Biochemist: The target is a three-helix bundle dimerization domain-containing protein from Microbacterium, possibly just one domain of it: MSATNPHDEYEALLYATERLLRRFPDVAEEAILQLIAGEVATFDHAKFRDYVPVLVEGRVRRQLQRTARGTAADTLLAS

The starting binder is a nanobody, numbered sequentially along its chain: QVQLQESGGGLVQAGGSLRLSCAASGHLLGVITMGWFRQAPGKEREFVGAIRLALGRTSYADSVKDRFTISRDNAKNTVYLEMNNLKPEDTAVYYCAASTLVGSPPTSTSDYAYWGQGTQVTVSS

The predicted pose of the binder on its target:
């Protein structure tokens, strides 16, 4: 059976949180935790939860990368 | 519903060491922080220390800093309190607690939604 139990989802979310915090040390821990909580909430009604931690991490990572690159990319493109 | 089970308490002589464990089970989704509190007879429950589970960042009450160490094993959903150089004033019931609060690491009893039953630590002269 490939169904993820709640313990495995929780453990995976903890490791995803750790990776995000380490990758974006300039972003406040509270801000990253709030983003993760928000993305987890979008899956509250999901029937198949195997990929929830992967999807949450990917969505939060892309949001953080886009914000960081937006400032730098604006300067680069103007040249 | 989160269930917390402390273990490892006992009687120890001053200057000695003990290691407490707290195993967490149940619906852990959203638990971000585990904390240790203690309560001596006739006193209010006081903050000892806490650990943010994702990075393992710890904080401690001034009275135990440099003598107590909190660690975690996320694969086992267990946190530990290693107590060194114990003093008679460390005598108390020690409680494990869990918090879902996202903000600053919580230090107040009202910040923790889930609590264990406590384990007695007695430090004799």

Structural biologist: Every structure and binding outcome here is computed rather than measured.

Biochemist: What does R52L do, in the binder's CDR2?

Structural biologist: It is predicted to weaken binding greatly. Arg52 forms a salt bridge with the target's Glu29, which leucine cannot do, and the variant has no reliable pose. The lost charge pairing is the likely cause.

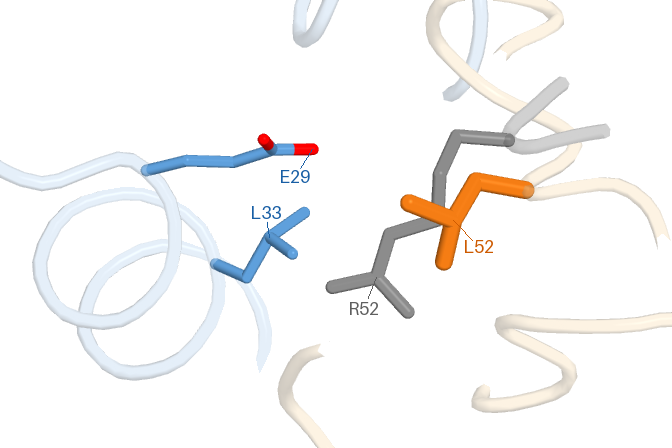
R52L beside target Glu29 and Leu33, with the old side chain gray, the new one orange and target residues blue. These views use one predicted model apiece and draw its polar contacts as dashes; a bond that most other predictions lack is treated as absent in the text.

Biochemist: And L28I, in CDR1?

Structural biologist: That variant is predicted to bind much worse. Leu28 rests against the target's Tyr10, whereas with isoleucine the model cannot place the binder confidently. Isoleucine is just as greasy but branches nearer the backbone, so shape may matter here.

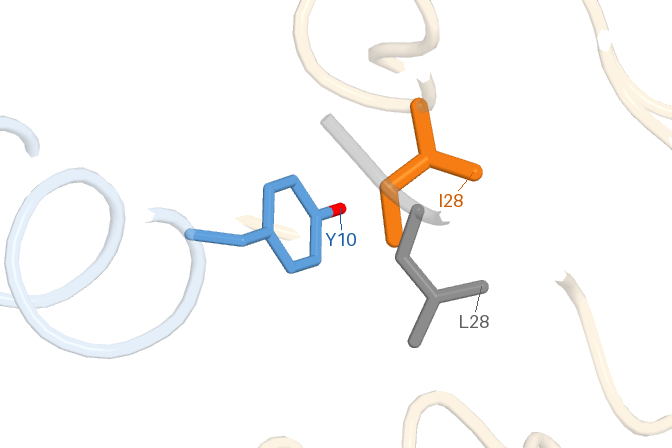
L28I with target Tyr10.

Biochemist: What about L29D, next door?

Structural biologist: It is far less likely to bind, by the model. Leu29 only grazes the target's Glu9, Tyr10 and Leu13. The variant's pose is uncertain, but aspartate would plausibly put a negative charge near Glu9 and remove a hydrophobic side chain.

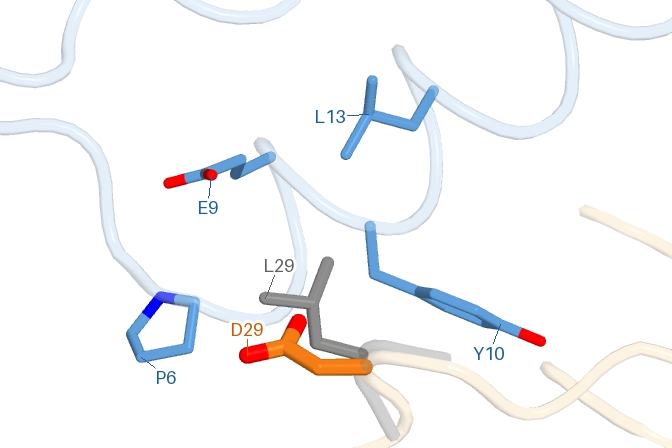
L29D laid onto the earlier design's pose, with target Pro6, Glu9, Tyr10 and Leu13.

Biochemist: How does V102R fare, in CDR3?

Structural biologist: Predicted binding is much weaker. Val102 nestles against the target's Glu30, Leu33 and Gln34, and no dependable pose emerges with arginine. Despite the nearby glutamate, the site seems to suit a compact, nonpolar side chain.

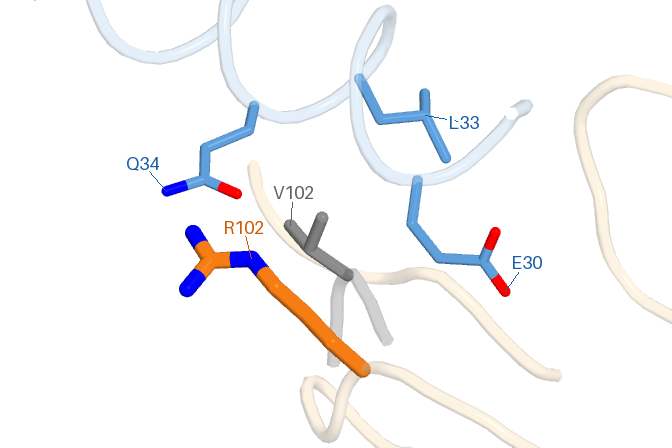
V102R with target Glu30, Leu33 and Gln34.

Biochemist: And L29F, in CDR1?

Structural biologist: This is predicted to weaken binding, though less than aspartate does. Leucine's light contacts with the target's Glu9, Tyr10 and Leu13 give way to an uncertain pose. Hydrophobicity alone is apparently not enough, and a rigid ring may fit poorly.

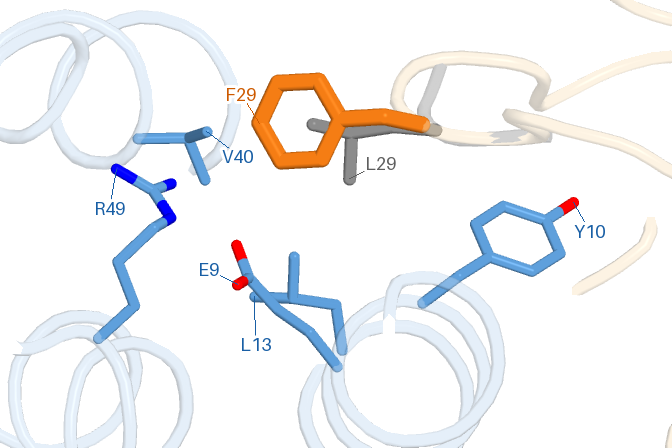
L29F with target Glu9, Tyr10, Leu13, Val40 and Arg49.

Biochemist: What happens with L53F, in CDR2?

Structural biologist: The binder becomes far less likely to bind, by the model. Leu53 just brushes the target's Tyr10 and Leu14, and the variant cannot be positioned with confidence. Such faint contacts explain little, although the ring could disturb the loop.

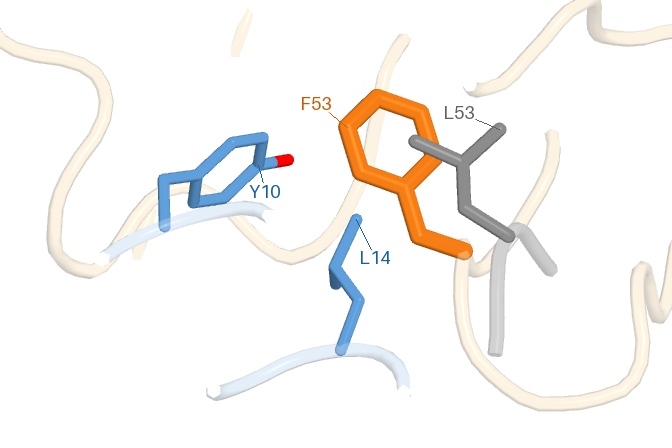
L53F with target Tyr10 and Leu14.

Biochemist: What about G103N, in CDR3?

Structural biologist: It is predicted to strengthen binding. Asparagine, like glycine, hardly reaches the target's Glu30, so the differences lie elsewhere. The binder's Leu29 now packs against target Val40 and its Arg57 forms a salt bridge with target Glu29, while its Val102 loses the packing against Glu30. Replacing a flexible glycine may settle the loop and shift the binder's seating. This variant becomes the template.

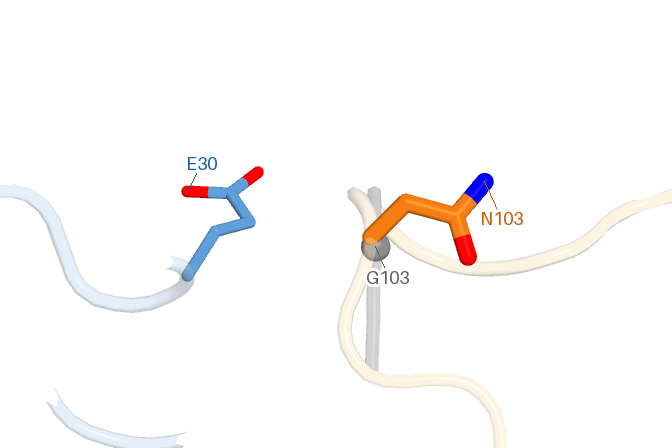
G103N with target Glu30.

Biochemist: How does L28I behave on that template?

Structural biologist: Again it is predicted to bind much worse. Leucine's packing on the target's Tyr10 is replaced by no trustworthy pose, so the preference holds with either residue at binder position 103.

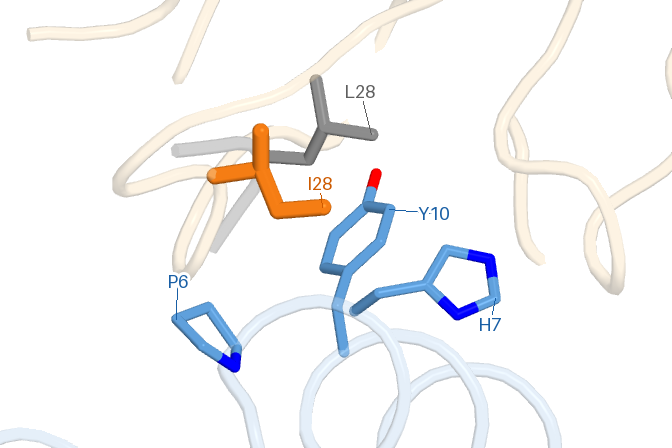
L28I with target Pro6, His7 and Tyr10.

Biochemist: And S104R, in CDR3?

Structural biologist: That makes the design more likely to bind, by the model. Serine and arginine both merely skim the target's Glu30. However, the binder's Arg52 gains a salt bridge to Glu30, and its Ala54 gains packing against target Glu18. The effect looks indirect, perhaps helped by extra positive charge near an acidic patch. The template now carries G103N+S104R.

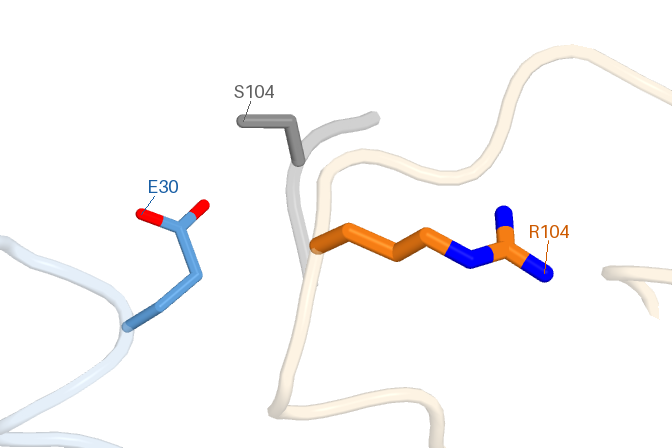
S104R with target Glu30.

Biochemist: What does R52K do, in CDR2?

Structural biologist: It is predicted to weaken binding. Lysine keeps arginine's salt bridges to the target's Glu29 and Glu30 and even adds packing against Glu29, so the contacts alone do not explain the loss. Arginine's broad guanidinium group may hold two carboxylates with better geometry than a single amino group can.

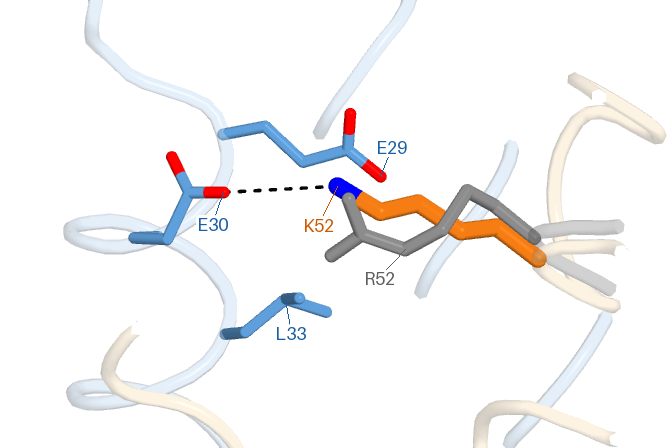
R52K with target Glu29, Glu30 and Leu33.

Biochemist: And L55F, in the same loop?

Structural biologist: The variant is predicted to bind far worse. Leu55 lies against the target's Leu21 and Arg22, while phenylalanine leaves the pose in doubt. The ring is possibly too large or too flat for that stretch of helix.

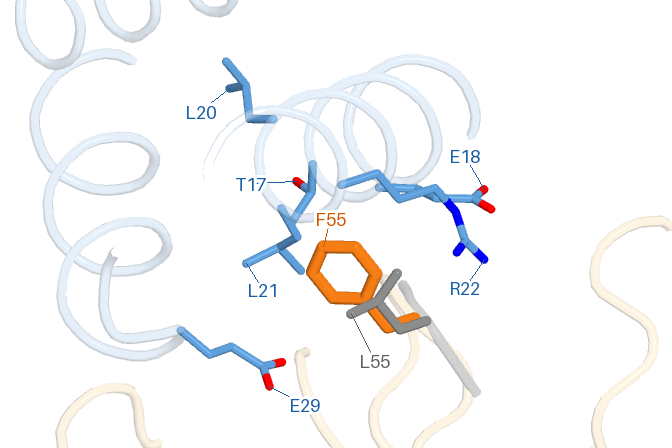
L55F laid onto the earlier design's pose, with target Thr17, Glu18, Leu20, Leu21, Arg22 and Glu29.

Biochemist: How about V102H, in CDR3?

Structural biologist: By the model, it is much less likely to bind. Valine packs against the target's Leu33 and Gln34; histidine keeps both and also reaches Ala37. Touching more of the target does not help here. As with arginine, a larger, polar group seems a poor substitute for valine.

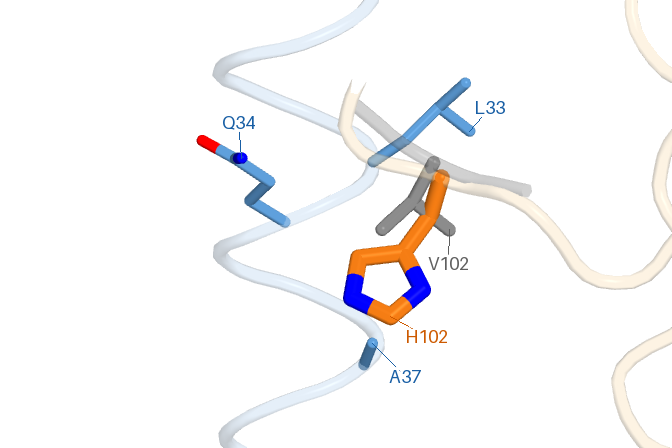
V102H with target Leu33, Gln34 and Ala37.

Biochemist: What about R52S, in CDR2?

Structural biologist: A large weakening of binding is predicted. Serine is short and neutral, so it cannot reproduce the salt bridges to the target's Glu29 and Glu30, and no convincing pose appears. Both neutral replacements cost more than lysine, which suggests that charge matters most here, with arginine's shape adding to it.

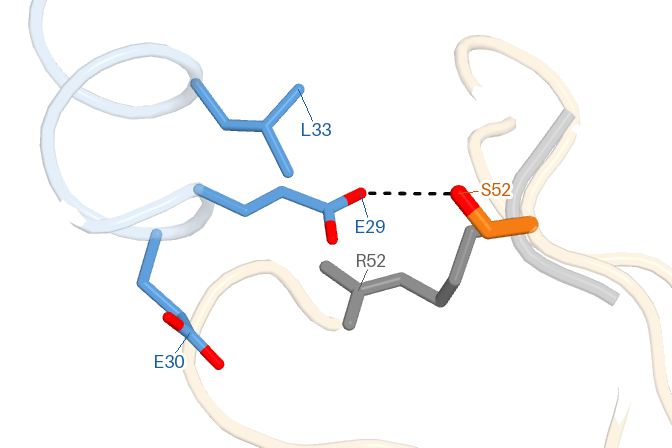
R52S with target Glu29, Glu30 and Leu33.

Biochemist: And L53I, beside it?

Structural biologist: It is predicted to bind much worse. Leucine has only glancing contact with the target's Tyr10 and Leu14, whereas isoleucine packs properly against Leu14, so the contacts do not account for the result. Since phenylalanine also fares badly, leucine may be important for the shape of CDR2 itself.

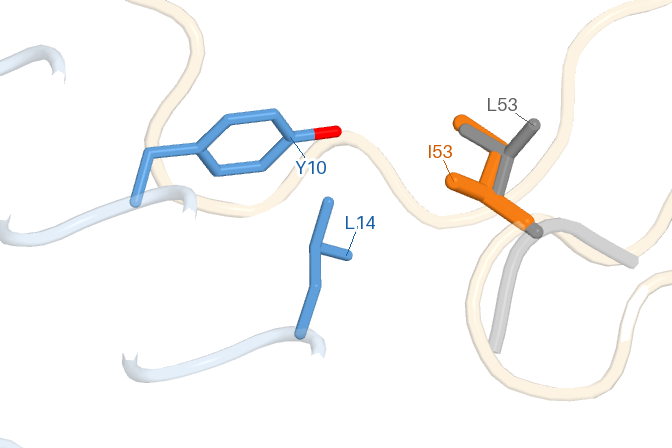
L53I with target Tyr10 and Leu14.

Biochemist: What does N103Y do, in CDR3?

Structural biologist: Predicted binding is essentially unchanged. Asn103 sits at the fringe of the target's Glu30 and Gln34, and tyrosine packs against Gln34 without evident benefit. Two such different side chains performing alike fits the idea that losing glycine is what helps. The template keeps asparagine.

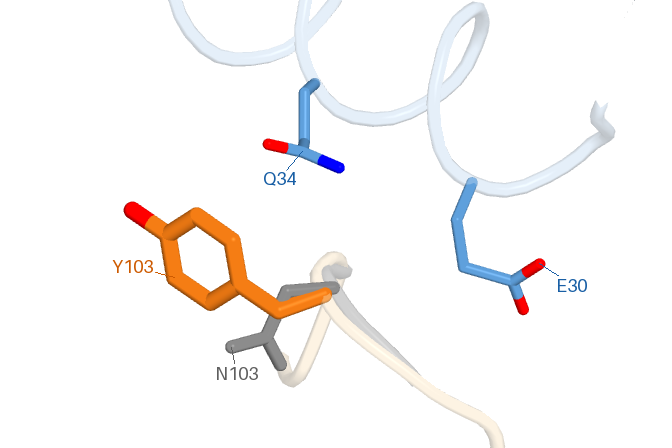
N103Y with target Glu30 and Gln34.

Biochemist: How does R57Y fare, in CDR2?

Structural biologist: It is far less likely to bind, by the model. Arg57 pairs with the target's Glu29, and the tyrosine variant has no well-defined pose. Tyrosine can hydrogen-bond but carries no positive charge, so the missing salt bridge probably contributes.

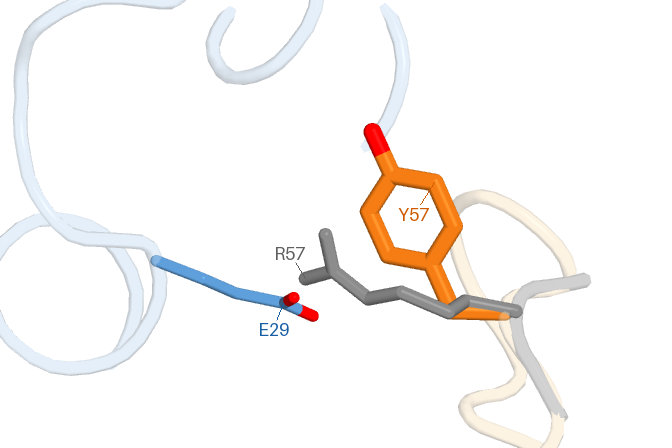
R57Y laid onto the earlier design's pose, with target Glu29.

Biochemist: And L28V, in CDR1?

Structural biologist: This replacement is predicted to weaken binding, though less severely than isoleucine. Valine packs against the target's Tyr10, as leucine does. Elsewhere, binder Leu53 gains packing on target Leu14, binder Ala75 a backbone hydrogen bond to target His7, and binder Asn77 packing on Tyr10. Those gains leave the loss unexplained, but valine and isoleucine both branch at the beta carbon, which this position may tolerate poorly.

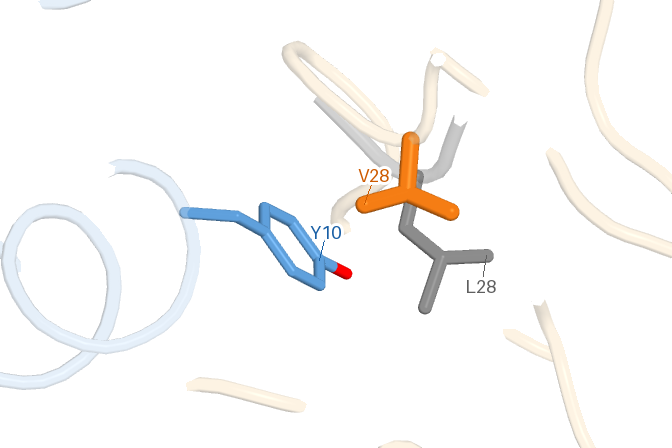
L28V with target Tyr10.

Biochemist: Which design is best overall?

Structural biologist: The template carrying G103N+S104R. It is predicted to bind far better than the starting nanobody, although its modelled interface is only moderately confident. Its sequence is: QVQLQESGGGLVQAGGSLRLSCAASGHLLGVITMGWFRQAPGKEREFVGAIRLALGRTSYADSVKDRFTISRDNAKNTVYLEMNNLKPEDTAVYYCAASTLVNRPPTSTSDYAYWGQGTQVTVSS

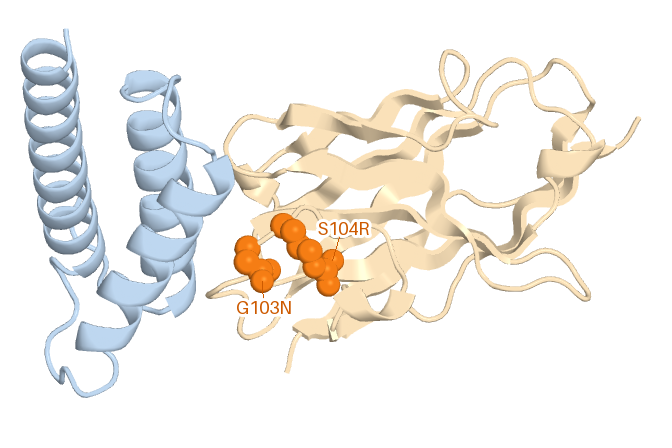
The whole final complex, with the target pale blue, the binder pale orange and the side chains that differ from the start as orange spheres.

Biochemist: So what does this target want from a binder?

Structural biologist: The predictions favor positive charge facing its acidic pair: binder Arg52 bridging Glu29 and Glu30, and binder Arg57 also engaging Glu29. Around these, they favor aliphatic side chains of particular shapes, with binder Leu28 on target Tyr10, Leu55 on target Leu21 and Arg22, and Val102 on target Leu33 and Gln34.

Other contacts, untested by replacement, complete the modelled interface. Binder Val31 packs on target Tyr10 and makes a backbone hydrogen bond to it, while binder Ile32 meets target Leu33, Ala54 meets target Thr17 and Glu18, and framework Asn74 meets target Leu14. At the edge of CDR3, the model prefers asparagine or tyrosine to glycine at 103, and arginine to serine at 104.

The predictions argue against neutral residues at binder positions 52 and 57, and even lysine at 52. They also disfavor beta-branching at 28, aspartate at 29, phenylalanine at 29, 53 or 55, isoleucine at 53, and large polar side chains at 102. Even leucines that make only light contact appear worth keeping, and added contacts alone are no guide to better predicted binding.